Fitting a minibinder to the edge of a FinO-like protein

An exposed beta strand poses a chemical problem in two parts. Its backbone offers hydrogen bonds that water already satisfies, so a partner must replace them in good register while also fitting its side chains to the mix of greasy and polar groups nearby. Here the strand belonged to a fertility inhibition FinO-like protein from Acaryochloris, possibly a single domain of it, and the partner was a 90-residue minibinder. All structures and binding outcomes below were computed, and none was measured.

Target sequence: MATAANIQITCKISEIPKSKIVNGLVEFYLTENNQAVIVRVKPKQFKKLTDHQFEYWAASIVGKLGPVNARGFELLNPGIQVYPRKPKAGEAPNPSSNQTNPPSTGKKNLTEGVHFG

Starting binder: PPKLIITVTITEDGDDGDDDKDDDVIKEIASLLKKLIQLIFNKASKSKIKKVVKKLIDLLTKNGFEDLLAQLKEFVGGYPDLDIDDDKDQ

The predicted pose of the binder on its target:
């Protein structure tokens, strides 16, 4: 029995990619080995990368597999989700971070200043 | 520079209710698709790419995944010189 199914692609990033506006969409390329995943999202989706409060973050860009071409392949119907990540030793926060405490650990909402584990 | 991490997942319309057998096949299809993308991005030989594509076609055909088969064919159709036709060259 045939089932309706789709090939979903998830791309993980931790930097805001350079982008341009094309036909009302924010277009950017996720590049590796001279090939790229081509992403075109509505501006509201792209703002998820710039409007979050996480000091250390990563994002997943999820879409359906699109056709391969000379530059790589395109994601169809892409969406963006941003989430917090663990910092590496000595790592500076990602750009535009706000030094807010991570919201996922509520145990520290009363403690102030310097704290070590 | 940060490495691009690509993950492939097969999504289905609705839940079939109860069957782990499809889960194993779906995981294999996703793994082969990930391998195919990696081979293309690493500019692997056409022979290696063709082998993976043929495995995918066999799996998709055997298990009745006609929508995925069509999507695979559209994807690889943009890659030059992949002769995927099951023609037995002399």
């Amino acid at each position: 029995m045939a089932t309706a199914a789709n090939i979903q692609i998830t791309c993980k990033i931790s930097e805001i990619p350079k982008s341009k506006i094309v036909n009302g969409l924010v277009e950017f390329y996720l590049t590796e080995n001279n090939q790229a995943v081509i992403v075109r999202v509505k501006p509201k989706q792209f703002k998820k990368l710039t409007d979050h409060q996480f000091e250390y973050w990563a994002a997943s860009i999820v879409g359906k597999l699109g056709p391969v071409n000379a530059r790589g392949f395109e994601l169809l119907n892409p969406g963006i989700q941003v989430y917090p990540r663990k910092p590496k030793a000595g790592e500076a926060p990602n750009p535009s971070s706000n030094q807010t405490n991570p919201p996922s650990t509520g145990k520290k909402n009363l403690t102030e200043g310097v704290h070590f584990g | 520079p940060p490495k691009l991490i690509i993950t492939v997942t097969i999504t289905e319309d609705g839940d079939d209710g109860d069957d782990d057998k499809d889960d194993d096949v779906i995981k294999e299809i996703a793994s082969l698709l990930k391998k195919l993308i990696q081979l293309i991005f690493n500019k692997a030989s056409k022979s290696k790419i063709k082998k993976v594509v043929k495995k995918l076609i066999d799996l998709l055909t055997k298990n009745g995944f006609e929508d995925l088969l069509a999507q695979l064919k559209e994807f690889v159709g943009g890659y030059p010189d992949l002769d995927i036709d099951d023609d037995k060259d002399q």

In the starting model, the binder's first strand paired with the target from Asn6 to Lys12, and its first and third helices rested against the neighbouring surface. A script chose the swaps, making each variant from the best binder so far, the parent.

The first variant combined K3E, F41I and K43N, and its complex was predicted to be about as stable as before. On the binder's first helix, Ile41 kept the contact with target Phe73 but traded target Gln35 and Val37 for Glu32. Loop positions 3 and 43 hardly reached the target in either form. An aromatic ring at 41 seemed dispensable, though the starting design remained the parent.

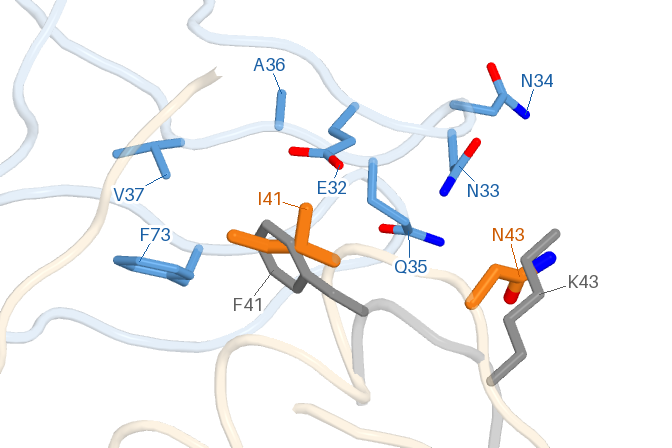
F41I and K43N near target Glu32, Gln35, Val37 and Phe73, with old side chains gray, new ones orange and target residues blue. Here and below, any dashes link polar atoms that lie close in one sampled model; the text goes by what most predictions agree on, which may be fewer bonds.

With P1S, L4F and I37L, the parent was outperformed in predicted binding. Binder Pro1 had made no lasting contact, whereas Ser1 lay against target Thr31 and hydrogen-bonded to its backbone. Phe4 kept leucine's packing against target Leu30 and Glu32 and added Thr31, while Leu37 still met target Phe73. A hydroxyl and a broad ring plausibly seated the binder's N-terminal loop better, though no swap was tested alone. This variant became the parent.

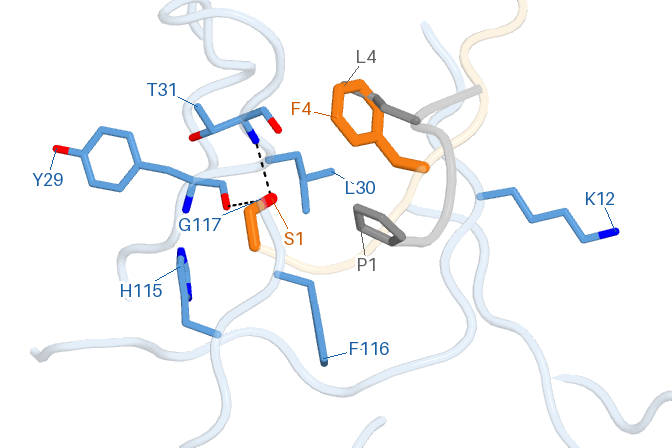
L4F and P1S beside target Tyr29, Leu30 and Thr31.

Once F4S and L68I were introduced, the binder was modelled to hold more loosely. Little Ser4 reached only target Leu30, and Ile68 on the third helix lost target Asn6. Either loss of packing could have mattered, and the parent was kept.

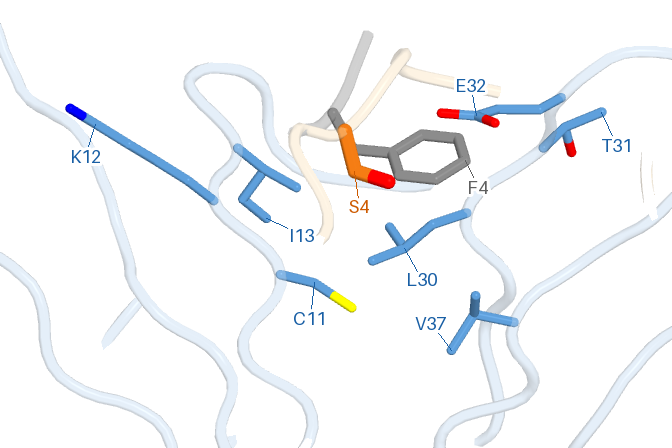
F4S near target Leu30, Thr31 and Glu32.

Putting K43R, L68F and F75G in the binder greatly weakened predicted binding. Phe75 had covered target Leu65, Val68 and Phe73, and glycine offered just a backbone hydrogen bond to Val68 in return. Binder Phe68 retained only target Ile7, and Arg43 slipped off target Asn33. Uncovering the hydrophobic patch was a likely cost, and the variant was dropped.

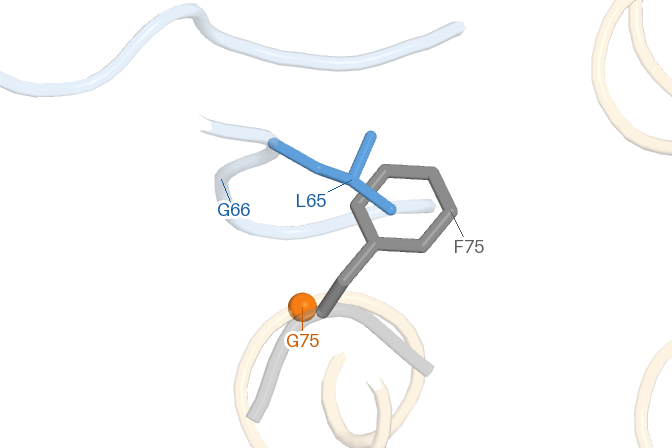
F75G near target Leu65 and Gly66, with the old binder laid onto the new pose.

Under F4M, L33Q and I40V, computed affinity fell steeply, so the parent stayed. Met4 found target Cys11 and Val37 but left Thr31 and Glu32, while binder position 40 remained peripheral. Gln33 still met target Ile7, now pressing a polar amide against hydrocarbon, which may have deepened the loss.

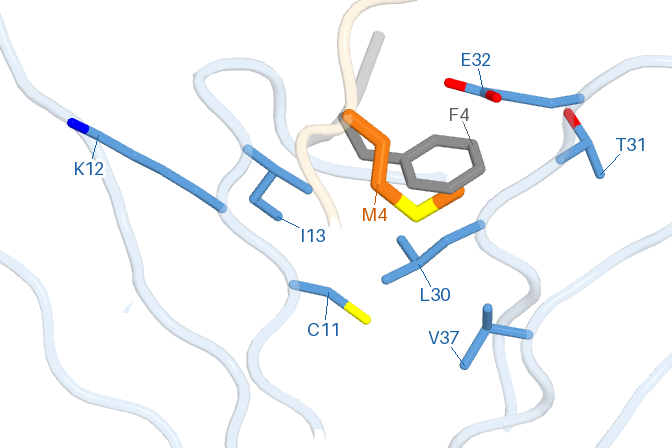
F4M among target Cys11, Leu30, Thr31 and Val37.

For S1F, I5L and D67E, the predicted binding outlook was negative. Phe1 gave up serine's hold on target Thr31, and binder Pro2 came away from target Glu15, Pro17 and Leu30. Leu5 preserved the strand pairing, while Glu67 lost target Ala4. A loosened N-terminus seemed the likeliest explanation, and none of the swaps was kept.

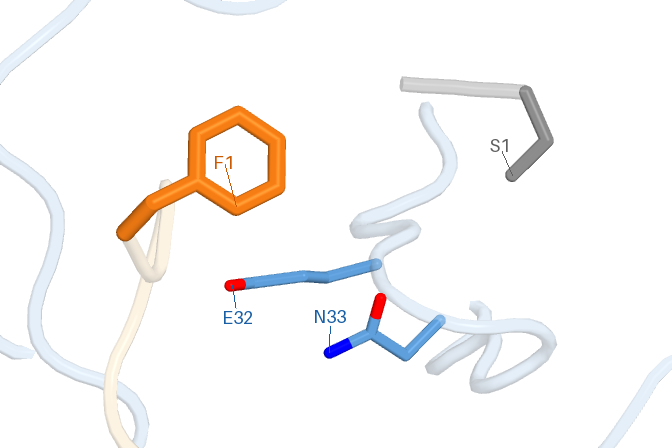
S1F near target Glu32 and Asn33, with the old binder laid onto the new pose.

When the binder acquired I10V, T11N and F41L, the modelled complex was about as stable as before. Leu41 covered target Gln35, Ala36, Val37 and Phe73, just as phenylalanine had. The shorter Val10 withdrew from target Ile7, and Asn11 kept only its backbone pairing with target Asn6. The parent did not change.

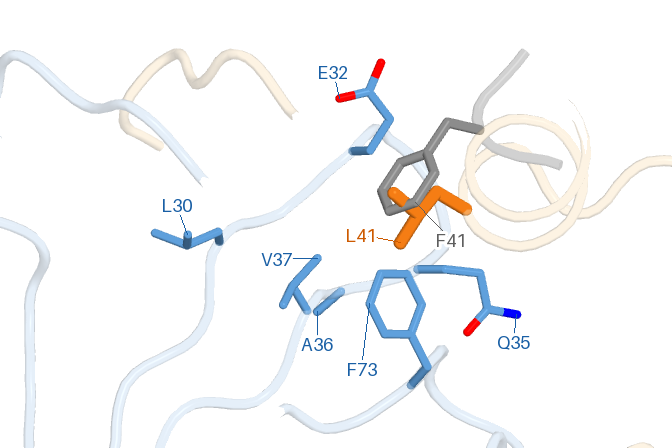
F41L beside target Gln35, Ala36, Val37 and Phe73.

Against F4L, I6V and E12A, the parent remained the better predicted binder. Each side chain shrank and shed packing: Leu4 left target Thr31 and Glu32, Val6 left target Phe73, and Ala12 left target Ala5. Binder Ser1 also detached, suggesting that the ring at position 4 helped position the whole loop.

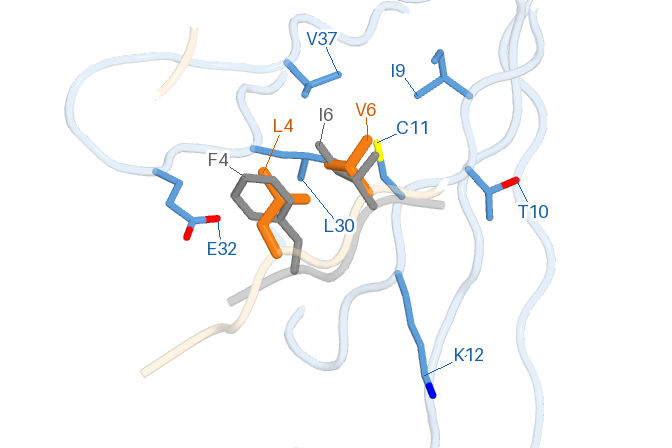
F4L and I6V near target Ile9, Cys11, Leu30 and Val37.

Once E12D and D67P were in place, the binder was expected to hold much as before, and the parent stayed. Asp12 lost target Ala5 and Pro67 lost target Ala4, so these contacts with small side chains near the target's N-terminus appeared to be worth little.

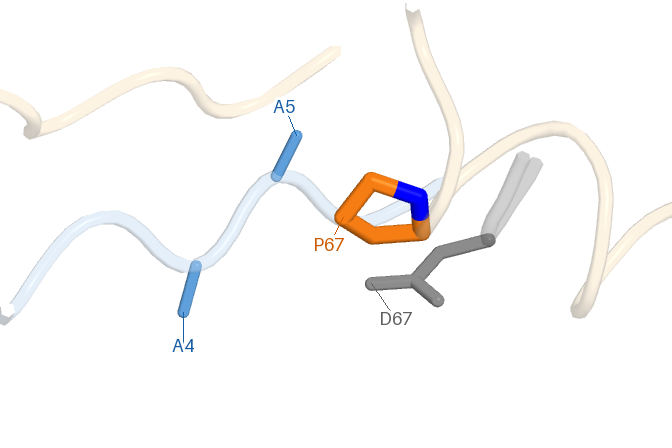
D67P beside target Ala4 and Ala5.

Placing I10Y and E12Y in the binder's strand sharply weakened predicted binding. Tyr10 abandoned target Ile7 for Ala5 and a backbone bond to Leu110, and Tyr12 merely grazed the target's tail. Between them, binder Thr11 lost its pairing with target Asn6. The bulky rings may have pried this end of the strand loose, and both were discarded.

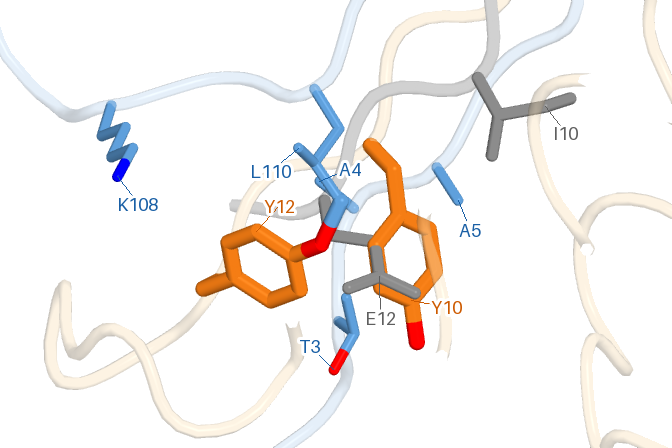
I10Y and E12Y near target Ala5, Lys108 and Leu110, with the old binder laid onto the new pose.

Under F4I and K43Y, predicted affinity moved downward. Tyr43 gained packing and hydrogen bonds at target Asn33 and Asn34, but branched Ile4 lost target Glu32, and binder Ser1 let go of target Thr31. The new contacts apparently could not repay the disturbed N-terminus, and the parent was retained.

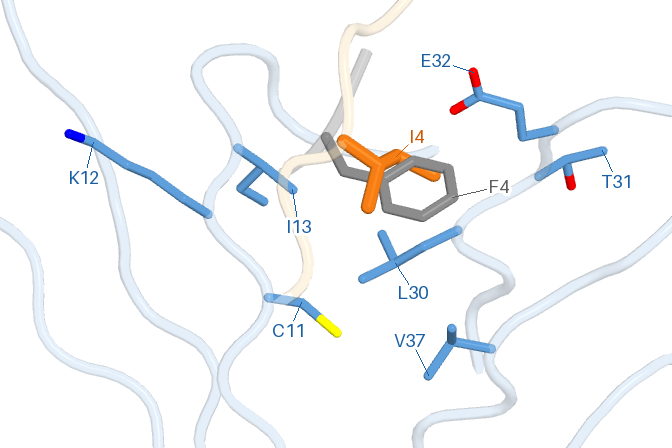
F4I near target Leu30, Thr31 and Glu32.

For S1F, D13V and F41R, the computed outlook was strongly negative. Arg41 formed a salt bridge with target Glu32 but vacated Ala36, Val37 and Phe73, a nonpolar surface ill suited to a charge. Binder Phe1 again found no lasting partner. Val13 did pair with target Ala4, yet the variant was rejected.

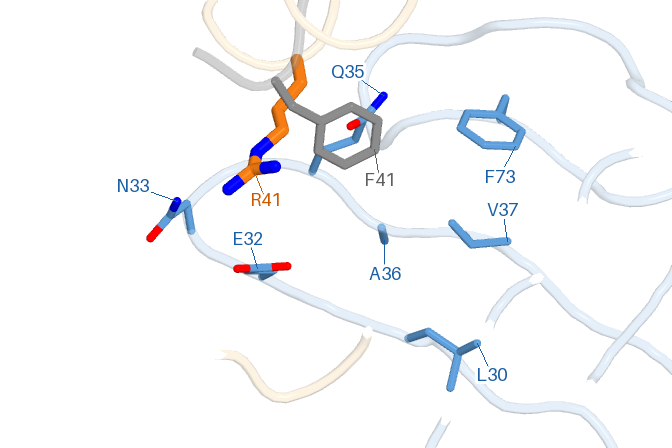
F41R among target Glu32, Gln35, Val37 and Phe73.

With T7E and T11N added, the complex was predicted to be roughly as stable as the parent's, so neither was carried forward. Glu7 still paired with target Thr10, and Asn11 with target Asn6, also gaining a hydrogen bond to target Gln8. Strand pairing runs through the backbone, which probably explains the tolerance for other polar side chains.

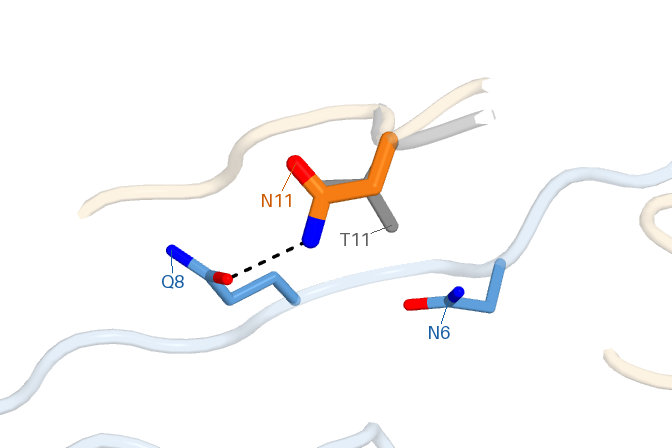
T11N beside target Asn6 and Gln8.

When F4D and T11N went ahead, the parent was still the better modelled binder. Asn11 behaved as in the previous variant, which pointed to Asp4 as the likely cause. Short, charged and placed near target Leu30 and the acidic Glu32, it made no persistent contact, and binder Ser1 came loose too.

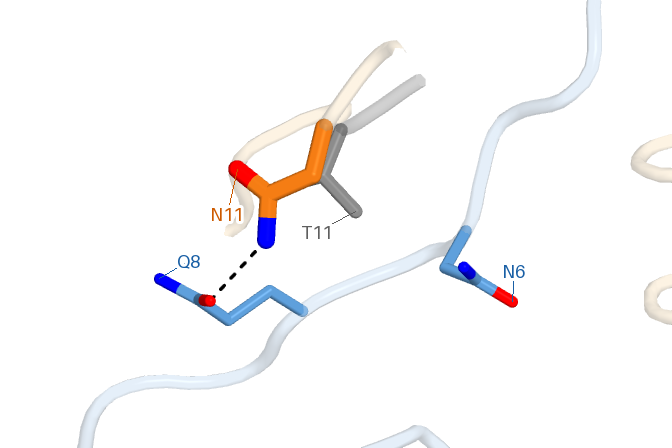
T11N with target Asn6 and Gln8.

Once F4I, E12I and Y79I were made, the binder was predicted to grip more loosely, and the parent stayed. Ile79 maintained the contact with target Val68, while Ile12 only brushed target Ala4 and Ala5. Ile4 repeated its earlier pattern, losing target Glu32 as binder Ser1 left target Thr31.

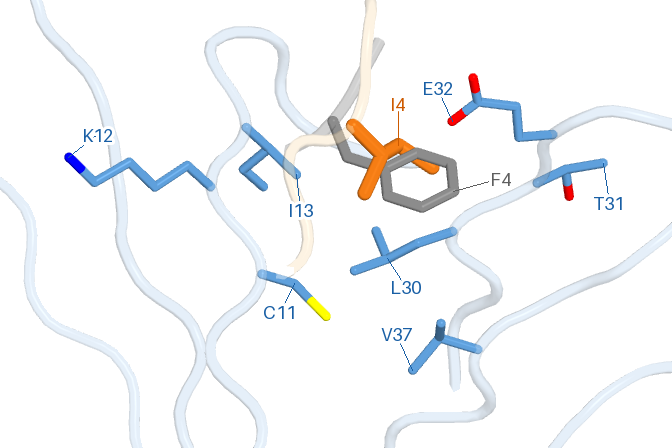
F4I beside target Cys11, Leu30, Thr31 and Glu32.

Introducing D19V and F41L strengthened predicted binding and gave a new parent. Leu41 again covered phenylalanine's patch, while binder Leu37 reached target Leu65 and binder Asn42 hydrogen-bonded to target Asn33. Val19, in a loop, had no regular target contact. Since F41L had also appeared in a neutral variant, the contacts did not fully explain the gain.

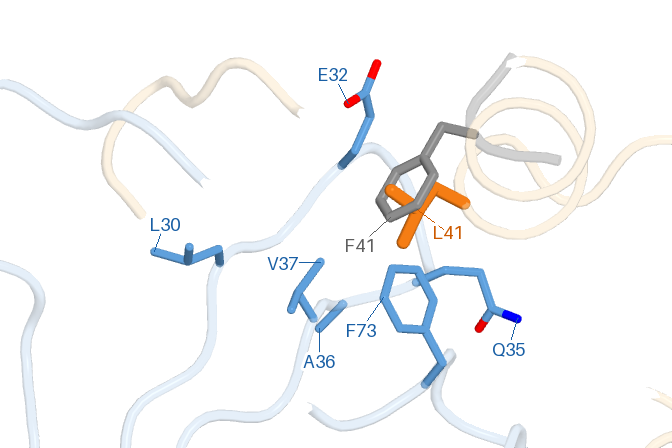
F41L among target Gln35, Ala36, Val37 and Phe73.

Under I5T, I6L and K21Y, computed affinity moved upward, and this variant became the parent. Binder Ile6 had only skimmed the target, whereas Leu6, which branches farther from the backbone, settled against target Ile9. Thr5 kept the pairing with target Lys12, Tyr21 brushed target Thr3, and binder Ser1 gained a hydrogen bond to the backbone of target Tyr29. Snugger packing at position 6 was a plausible contributor, though it was not isolated.

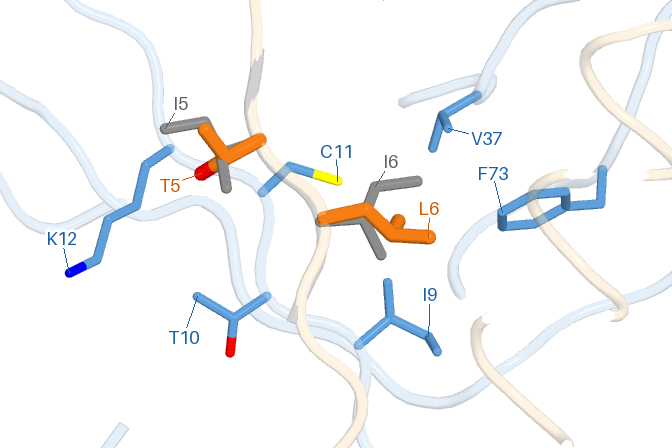
I6L and I5T near target Ile9, Cys11 and Lys12.

For T7S and D18G, the predicted outlook was neutral, leaving the parent in place. Ser7 preserved the backbone bond to target Thr10, and Gly18 gave up only a glancing contact with target Thr3.

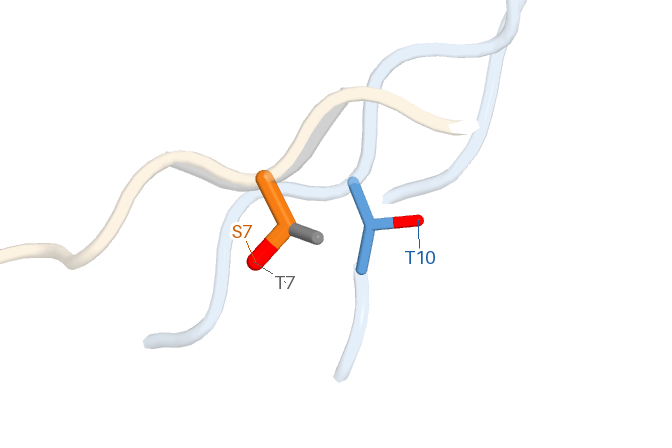
T7S beside target Thr10.

When the binder took on T7V, G14L and L37M, the modelled complex became less stable, and the variant was set aside. Val7 still paired with target Thr10, Met37 still met target Leu65 and Phe73, and Leu14 stayed off the interface. Binder Asp13 lost a hydrogen bond to target Asn6 and binder Lys43 left target Asn34, but the contacts gave no clear cause.

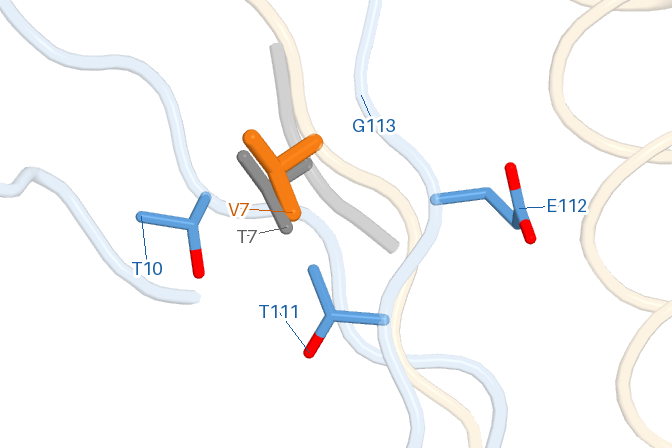
T7V near target Thr10, Thr111 and Glu112.

The best design overall was the variant that added I5T, I6L and K21Y, having inherited P1S, L4F, I37L, D19V and F41L. It was predicted to bind far better than the start, with a confidently modelled interface.

Final binder: SPKFTLTVTITEDGDDGDVDYDDDVIKEIASLLKKLLQLILNKASKSKIKKVVKKLIDLLTKNGFEDLLAQLKEFVGGYPDLDIDDDKDQ

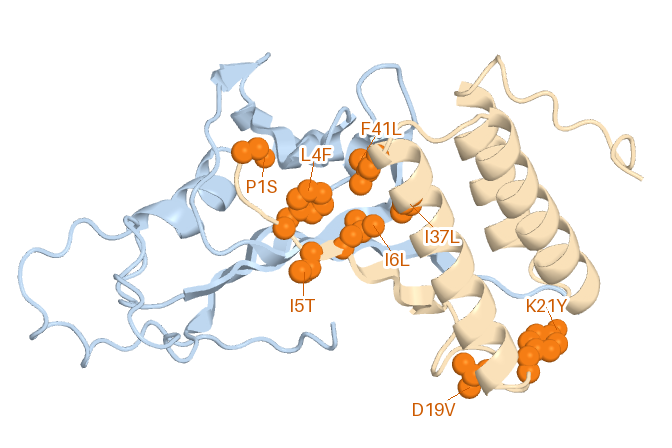
The final complex, with the target pale blue, the binder pale orange and side chains that differ from the start as orange spheres.

The predictions favored a binder that pairs its backbone with the target from Ala4 to Lys12, through binder positions 5, 7, 9, 11 and 13. Positions 7 and 11 accepted several polar side chains, while aliphatic Leu6 and Val8 covered target Ile9. At the binder's N-terminus, the favored combination was Ser1 for hydrogen bonding and Phe4 for packing around target Leu30 and Thr31. Every variant that replaced either fared worse, although always alongside other swaps.

On the helices, the predictions favored hydrophobic side chains: Leu33 and Leu68 over target Ile7, Leu37 and Phe75 over target Leu65 and Phe73, and a nonpolar residue such as leucine at 41 against target Val37. The changes to avoid, judging from the combinations with the largest predicted losses, were polarity or charge at binder positions 33 and 41, removal of the side chain at 75, and bulky aromatic rings together at 10 and 12.